Scientist: The target is an OB-fold domain-containing protein from an Alcaligenaceae bacterium: MPENDLFQSDPYVVAHPRALPFWEASERDCLLLPRCTSCGNAHWYPRSFCPHCHAENIVWRKASGQGHIYASSALRWRGEQYIVAYITLEEGPVMLTNIVECSIEQAAIGEPVAVQFVRIGRGRKVPVFGLNSR

The starting binder is a nanobody, numbered sequentially rather than by an antibody scheme: QVQLQESGGGSVQAGGSLRLSCVASGSTDGIVATDWYRQAPGKQRELVAGILPDGGTLYGDFVKGRFTISRDNAKNTVYLQMDSLKPEDTAVYYCAAKSFLGIAIYEEYWGHGTQVTVSS

Predicted structure:
């Protein structure tokens, strides 16, 4: 099978089958957001119900992959440095994610960011964000 | 492997104050974000506040200026100080924690919630 089928055996993907479209899109470097068809709001973190109105009619919509930093923090984890951040996506939802390829000083409140995709292990691609100012 | 316990809810008159606490136990060294959410009957669950390891904070638009999130790392406790309470703030308040497992990998944990009732 092609290498893009390896993400389908990722234990996290197998455990969350409703999110399969998200992971398929991530393999193509496309960010999808869950959107409730009852109230129209997008949300993050993907769930089987809308956290906004409790309806269970959730669809996936392509997101621009653009946003800005609401708050950020340096994190040391297992001897390495990361940047964790709340970002506000262009579509409205706030997402907790990592900012990559910059210093914590560069990842300031308000800085524009754009999605990038990285592969974790031999499994799925996941979205992270980088500064969109060049 | 993280357990969250909310406390500090109760009944209060409009204009009053409450302080909610969220105590984390278990494998807490990976927690990188702790948020408060609330849900009133017939309403959507909505973000109230969040806090990051360096103290960066996030507040829902409806809450700015009345509530303050803070953290005591020695006690593994996150607080939500709620002042100038209104009947519209009546809801079950939930603590949620995100534990970092690696780049873009987070595990989410929820408490059972604590009821806040504000009477006019």
């Amino acid at each position: 099978m092609p290498e893009n089928d390896l993400f389908q055996s990722d234990p996290y993907v197998v455990a969350h089958p409703r999110a399969l479209p998200f992971w398929e899109a991530s393999e193509r470097d496309c960010l999808l957001l869950p959107r409730c068809t009852s109230c129209g709001n997008a949300h993050w973190y993907p769930r089987s119900f809308c956290p906004h109105c409790h309806a269970e009619n959730i669809v996936w919509r392509k997101a621009s992959g653009q946003g800005h930093i609401y708050a950020s923090s340096a994190l040391r984890w297992r001897g390495e440095q990361y940047i964790v951040a709340y970002i506000t996506l262009e579509e409205g939802p706030v997402m907790l994610t990592n900012i990559v390829e910059c210093s914590i000083e560069q990842a300031a409140i308000g800085e524009p960011v754009a999605v990038q995709f990285v592969r974790i292990g031999r499994g799925r691609k996941v979205p992270v964000f980088g500064l969109n100012s060049r | 492997q993280v357990q969250l316990q909310e406390s500090g809810g109760g009944s209060v008159q409009a204009g009053g104050s409450l302080r909610l606490s969220c105590v984390a136990s278990g494998s807490t060294d990976g927690i990188v974000a702790t948020d408060w959410y609330r849900q009133a009957p017939g309403k959507q669950r909505e973000l109230v506040a969040g806090i990051l390891p360096d103290g960066g904070t996030l507040y829902g638009d409806f809450v700015k200026g009345r509530f303050t999130i803070s953290r005591d790392n020695a006690k593994n406790t996150v607080y939500l100080q709620m002042d100038s309470l209104k009947p519209e703030d009546t809801a079950v308040y939930y603590c949620a924690a995100k534990s970092f497992l690696g780049i873009a990998i987070y595990e989410e944990y929820w408490g059972h919630g604590t009821q806040v009732t504000v009477s006019s």

Where does it sit?

Colleague: Mainly across target strands bearing Tyr70 to Trp77, Tyr82 to Tyr86 and Leu96 to Asn98. All structures and binding effects here are computed, not measured. Each variant mutates the baseline, the best binder so far.

Scientist: In the binder, CDR1's Gly30 has no steady contact, and CDR2's Pro53 grazes target Ser73, Ala74 and Val84. Are G30R and P53S together beneficial?

Colleague: No, they are predicted to be detrimental. Arg30 meets target Trp77 and Ser53 hydrogen-bonds to Ser73, but CDR3 loses contact with target Thr97 and Val128, perhaps outweighing those gains.

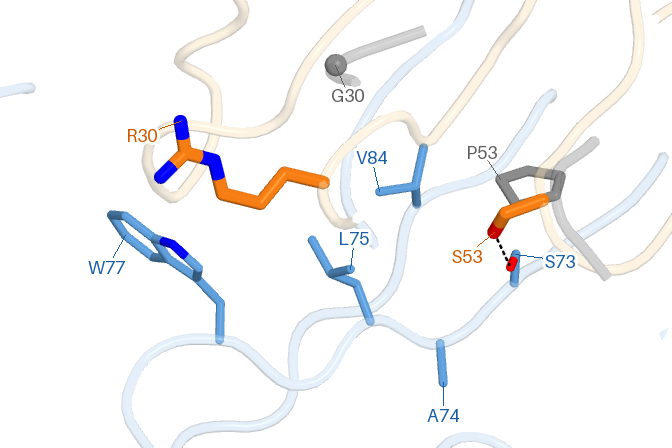
G30R and P53S near target Ser73 and Trp77, with old side chains gray, new ones orange and target residues blue. In every panel, a dashed line is a polar contact in that particular model; only those that persist from model to model count as bonds in the text.

Scientist: CDR2's Gly55 has no steady contact, while CDR3's Ile105 rests against target Ile120. What happens to affinity with G55N and I105D?

Colleague: Predicted affinity rises, and both enter the baseline. Asn55 only brushes target Ser73. Asp105 keeps the Ile120 contact and forms a salt bridge with target Arg124. That charge pairing plausibly helps, though neither mutation appears alone.

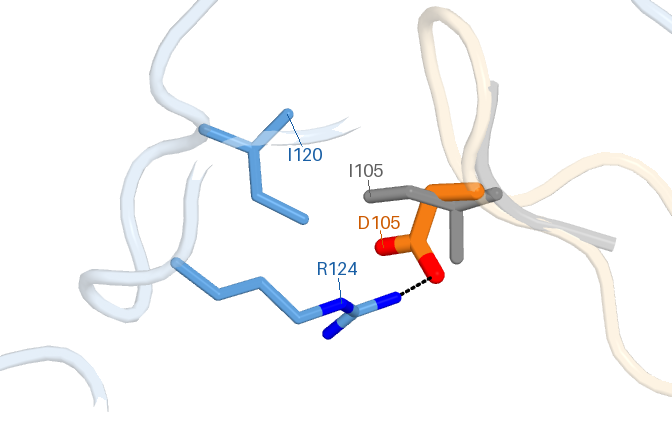
I105D beside target Ile120 and Arg124.

Scientist: CDR3's Ile103 touches target Asn98 and Val128. Its Tyr106 touches Leu96 and hydrogen-bonds to Asn98 and the Thr97 backbone. Which way would I103L with Y106F move binding?

Colleague: Upward, by prediction, so both are kept. Leu103 adds target Tyr82 and Val118, while Phe106 gives up the hydrogen bonds and lies against Val84, Leu96 and Thr97. Close nonpolar fit may matter more here than a hydroxyl.

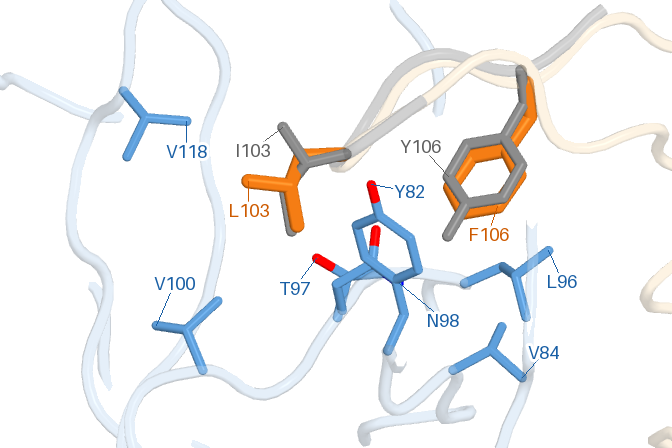
I103L and Y106F among target Tyr82, Val84, Leu96 and Val118.

Scientist: CDR3's Phe100 contacts target Leu75, Trp77, Tyr82 and Asn98, with a backbone hydrogen bond to Trp77. Does F100R raise, lower or preserve binding?

Colleague: It lowers predicted binding sharply. Arg100 retains only Trp77 and Tyr82, and binder Leu103 and Phe106 also lose contacts. A charged side chain probably suits this largely hydrophobic patch poorly.

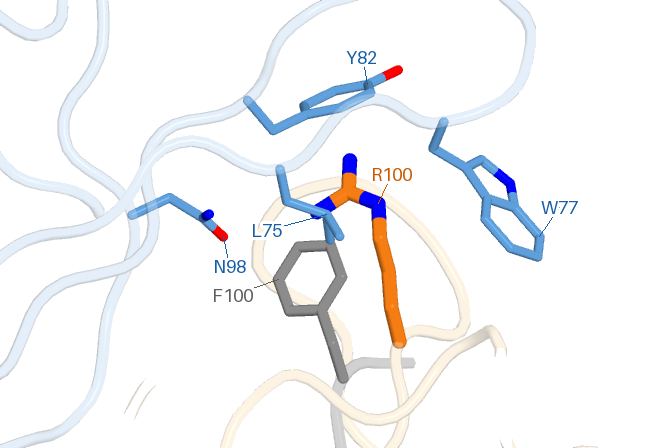
F100R near target Leu75, Trp77 and Tyr82.

Scientist: Binder Leu103 sits among target Tyr82, Asn98, Val118 and Val128, and Phe106 against Val84, Leu96 and Thr97. Is L103F with F106L beneficial?

Colleague: No, it is predicted to hurt. Phe103 trades Val128 for Val100, and Leu106 reaches only Leu96. The composition is unchanged, so placement of the ring seems to matter.

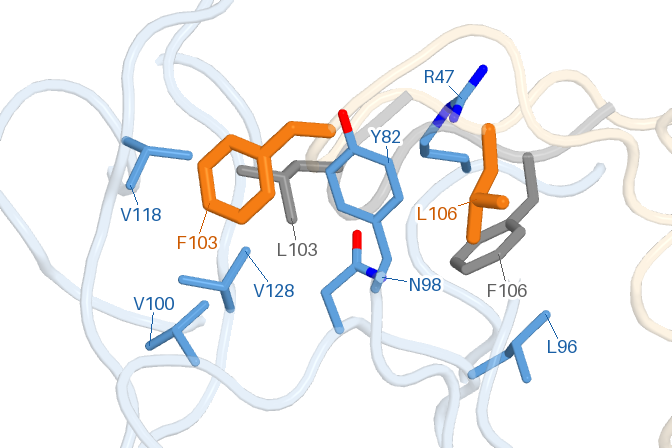
L103F and F106L near target Tyr82, Leu96 and Val118.

Scientist: CDR1's Val32 touches target Leu75, and CDR2's Leu52 spans Ala71 to Ser73, Val84 and Tyr86. What do V32L and L52P do to affinity?

Colleague: Predicted affinity falls steeply. Leu32 adds Val84, but Pro52 makes no lasting contact, the binder shifts, and its hydrogen bonds to target Tyr86 disappear. Proline may both remove an anchor and distort CDR2.

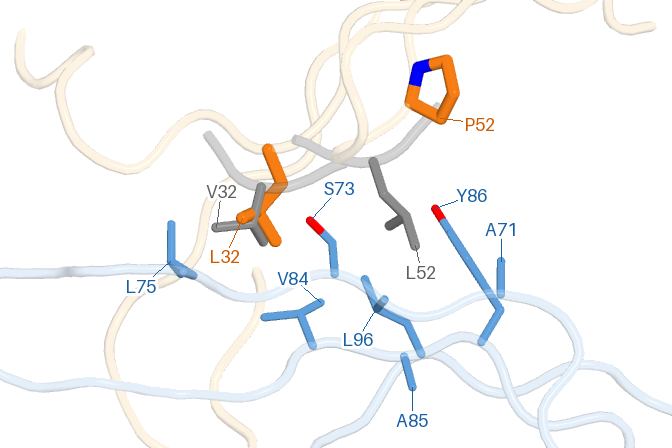
V32L and L52P near target Leu75, Val84 and Tyr86.

Scientist: Back to binder Phe100, lying against target Leu75, Trp77, Tyr82 and Asn98. Where would F100P move binding?

Colleague: Far downward in the prediction. Pro100 touches only Trp77, and the backbone hydrogen bond goes. Proline lacks both an amide hydrogen and phenylalanine's reach, which could explain it.

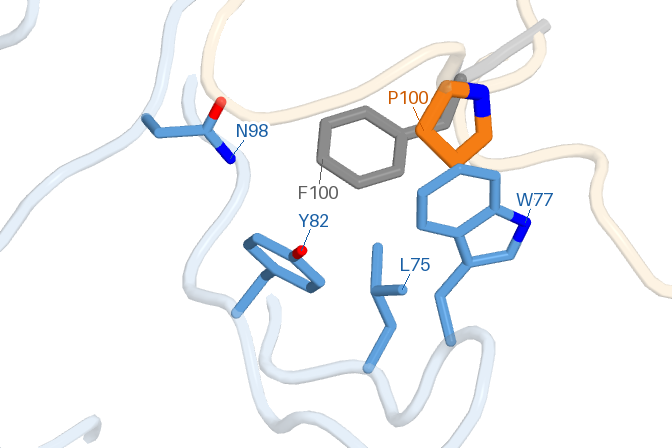
F100P near target Trp77 and Tyr82.

Scientist: Consider L101I with L103G. CDR3's Leu101 skims target Trp77, while Leu103 nestles by Tyr82, Asn98, Val118 and Val128. Is binding raised, lowered or preserved?

Colleague: Greatly lowered, as modelled. Ile101 still skims Trp77, but Gly103 hardly reaches the target, and binder Ala104 loses its backbone hydrogen bond to Asn98. Emptying that hydrophobic niche probably loosens the loop.

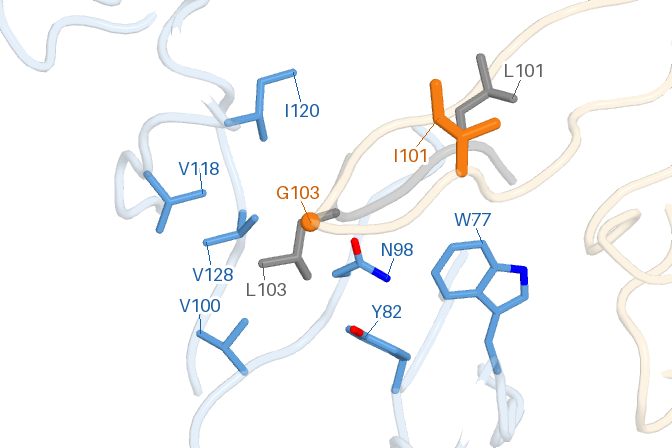
L101I and L103G near target Trp77, Tyr82 and Val118.

Scientist: CDR2's Asp54 hydrogen-bonds to target Ser73 and the Ala74 backbone, and Phe100 covers the patch around Trp77. Is D54R with F100M beneficial?

Colleague: No, it is predicted to be inconsequential, so the baseline stands. Arg54 loses those bonds, and Met100 keeps only Tyr82 and the backbone bond to Trp77. New hydrogen bonds from binder Gln44 and Pro53 might compensate, but the contacts don't fully explain it.

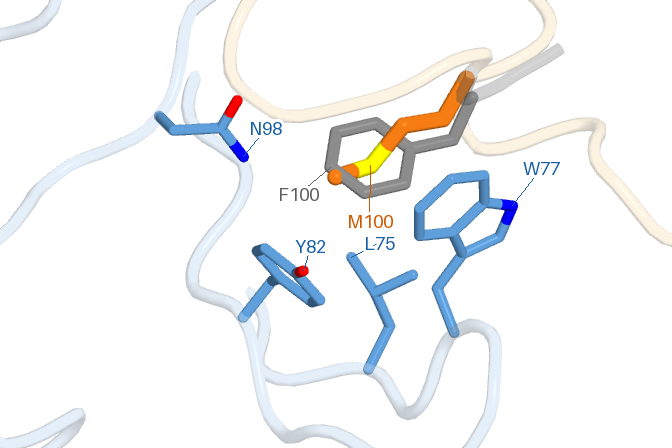
F100M near target Trp77 and Tyr82.

Scientist: CDR1's Thr34 just grazes target Tyr86. What happens to affinity with T34S?

Colleague: Predicted affinity holds steady, and the mutation isn't kept. Ser34 makes no stable contact, suggesting that threonine's extra methyl contributes little.

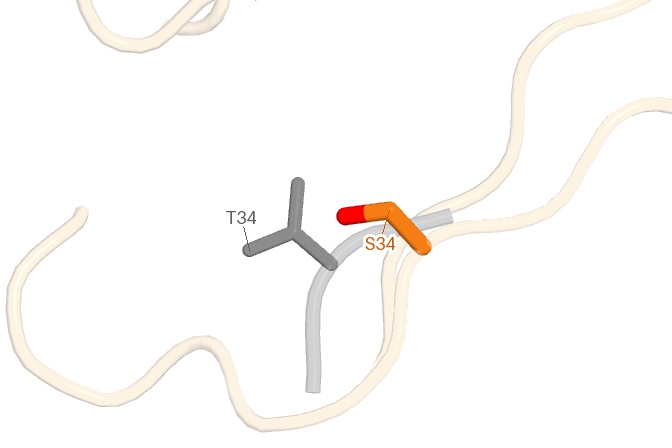
T34S, with no target residue close enough to be drawn.

Scientist: CDR2's Leu58 touches target Tyr70, Tyr86 and Val94, and Phe106 touches Val84, Leu96 and Thr97. In what direction would L58S with F106M move binding?

Colleague: Strongly downward, by prediction. Ser58 loses Val94 and Met106 keeps only Leu96. Both reduce hydrophobic coverage, so either could be responsible.

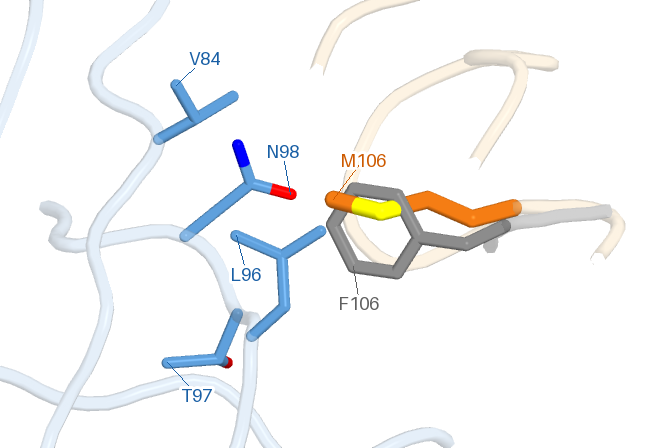
F106M near target Val84, Leu96 and Thr97.

Scientist: Consider L101I with F106Y, where binder Leu101 brushes target Trp77 and Phe106 covers Val84, Leu96 and Thr97. Does that raise, lower or preserve binding?

Colleague: It lowers predicted binding. Ile101 meets target Tyr12, while Tyr106 keeps the ring contacts and hydrogen-bonds to Tyr45, Thr97 and Asn98. Binder Phe100 loses Asn98, but contacts alone hardly explain the decline. Stripping water from the hydroxyl may cost more than its bonds repay.

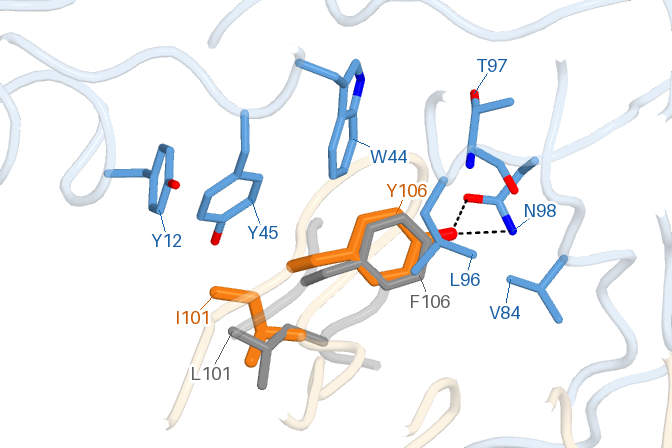
L101I and F106Y near target Tyr12, Tyr45, Thr97 and Asn98.

Scientist: With binder Leu58 against target Tyr70, Tyr86 and Val94, and Phe100 against Leu75, Trp77, Tyr82 and Asn98, is L58Y with F100L beneficial?

Colleague: No, it is predicted to be very detrimental. Tyr58 keeps leucine's partners, but Leu100 loses Leu75 and Asn98, and CDR2 loses hydrogen bonds to target Tyr86 and Ala74. Tyrosine's bulk may displace CDR2, or leucine may fit worse than the ring.

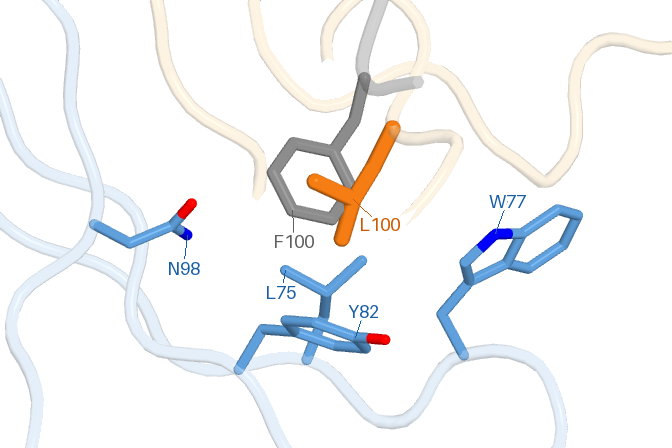
F100L near target Leu75, Trp77 and Tyr82.

Scientist: Binder Leu52 bridges target Ala71 to Ser73, Val84 and Tyr86. What does L52V do to affinity?

Colleague: Predicted affinity falls. Val52 reaches only Ser73 and Tyr86, and binder Ile51 loses its backbone hydrogen bond to Tyr86. Valine appears too short to fill the space.

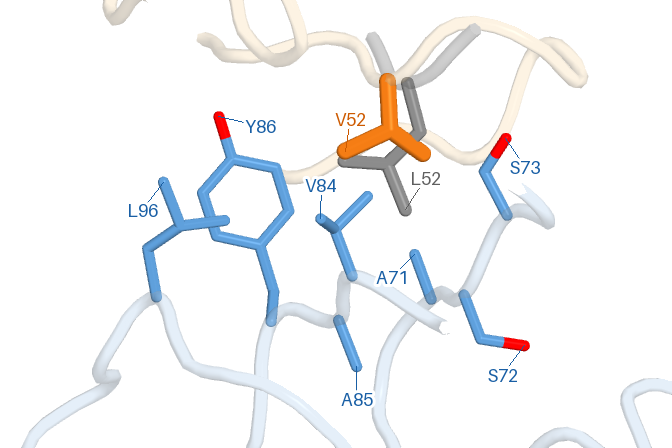
L52V near target Ala71, Ser73, Val84 and Tyr86.

Scientist: CDR2's Ile51 has that backbone bond to target Tyr86, and Phe100 occupies the Trp77 patch. Which way would I51T with F100G move binding?

Colleague: Downward, as modelled. Neither new residue holds a steady contact. Binder Ala33 and Pro53 find new partners, perhaps softening the loss of the ring.

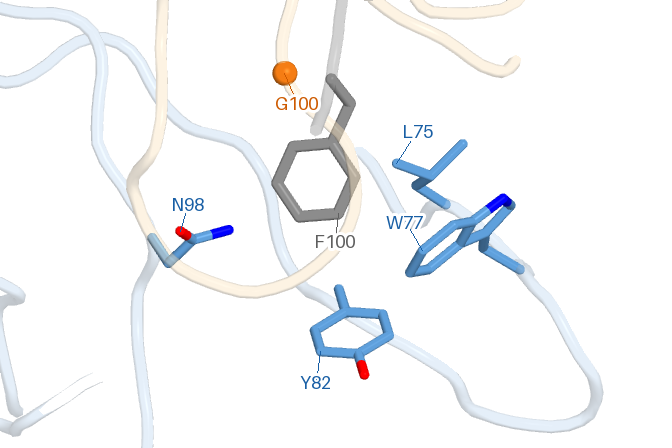
F100G near target Leu75, Trp77 and Tyr82.

Scientist: CDR2's Tyr59 lightly touches target Tyr70. Does Y59F raise, lower or preserve binding?

Colleague: It preserves predicted binding, and the baseline stays. Phe59 makes a backbone hydrogen bond to Tyr70, which needs no particular side chain, so the hydroxyl seems dispensable.

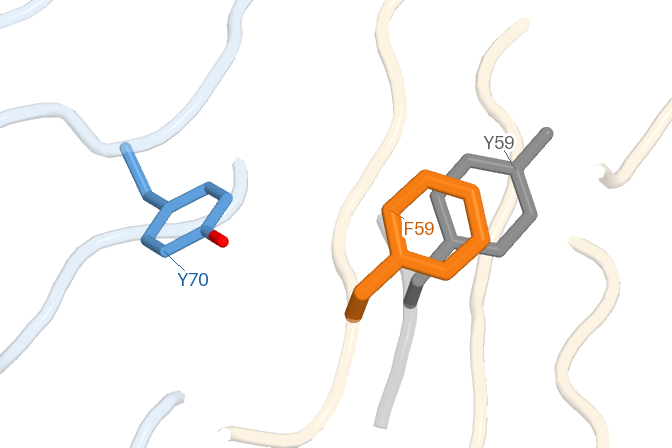
Y59F beside target Tyr70.

Scientist: CDR3's Ala104 touches target Val126 and makes a backbone hydrogen bond to Asn98. Is A104G beneficial?

Colleague: Yes, it is predicted to help, and it joins the baseline. Gly104 keeps the bond and loses Val126. Contacts don't explain the gain, but glycine may let the loop turn with less strain.

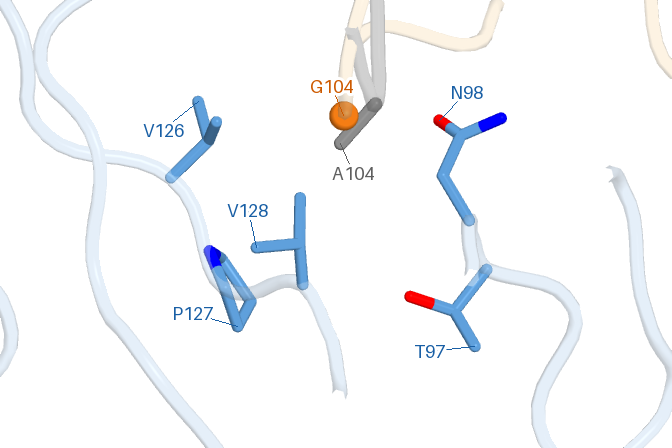
A104G near target Asn98 and Val126.

Scientist: Which design is best overall?

Colleague: The one carrying G55N, I103L, A104G, I105D and Y106F, predicted to bind far better than the start: QVQLQESGGGSVQAGGSLRLSCVASGSTDGIVATDWYRQAPGKQRELVAGILPDNGTLYGDFVKGRFTISRDNAKNTVYLQMDSLKPEDTAVYYCAAKSFLGLGDFEEYWGHGTQVTVSS

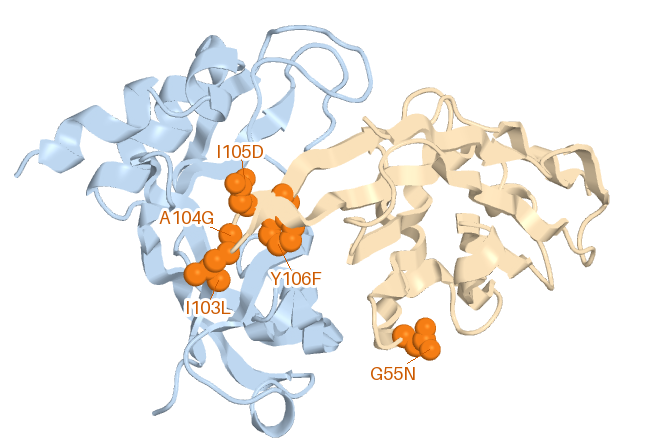
The final complex, with the target pale blue, the binder pale orange and side chains that differ from the start as orange spheres.

Scientist: What does this target want from a binder?

Colleague: The predictions favor well-fitted hydrophobic side chains. In CDR2, that means Leu52 between target Ala71 and Tyr86, and Leu58 by Tyr70 and Val94. In CDR3, it means Phe100 by Leu75 and Trp77, Leu103 by Tyr82 and Val118, and Phe106 over Val84 and Leu96. The favored design also has Gly104 bonding through its backbone to target Asn98, and acidic Asp105 and Glu108 facing target Arg124 and Arg47.

The predictions argue against shortening Leu52 or putting arginine or proline at binder position 100, although methionine there is tolerated alongside D54R. Paired mutations also caution against proline at 52, glycine at 103, and replacing Leu58 or Phe106. Extra hydrogen bonds alone are no assurance of better predicted binding.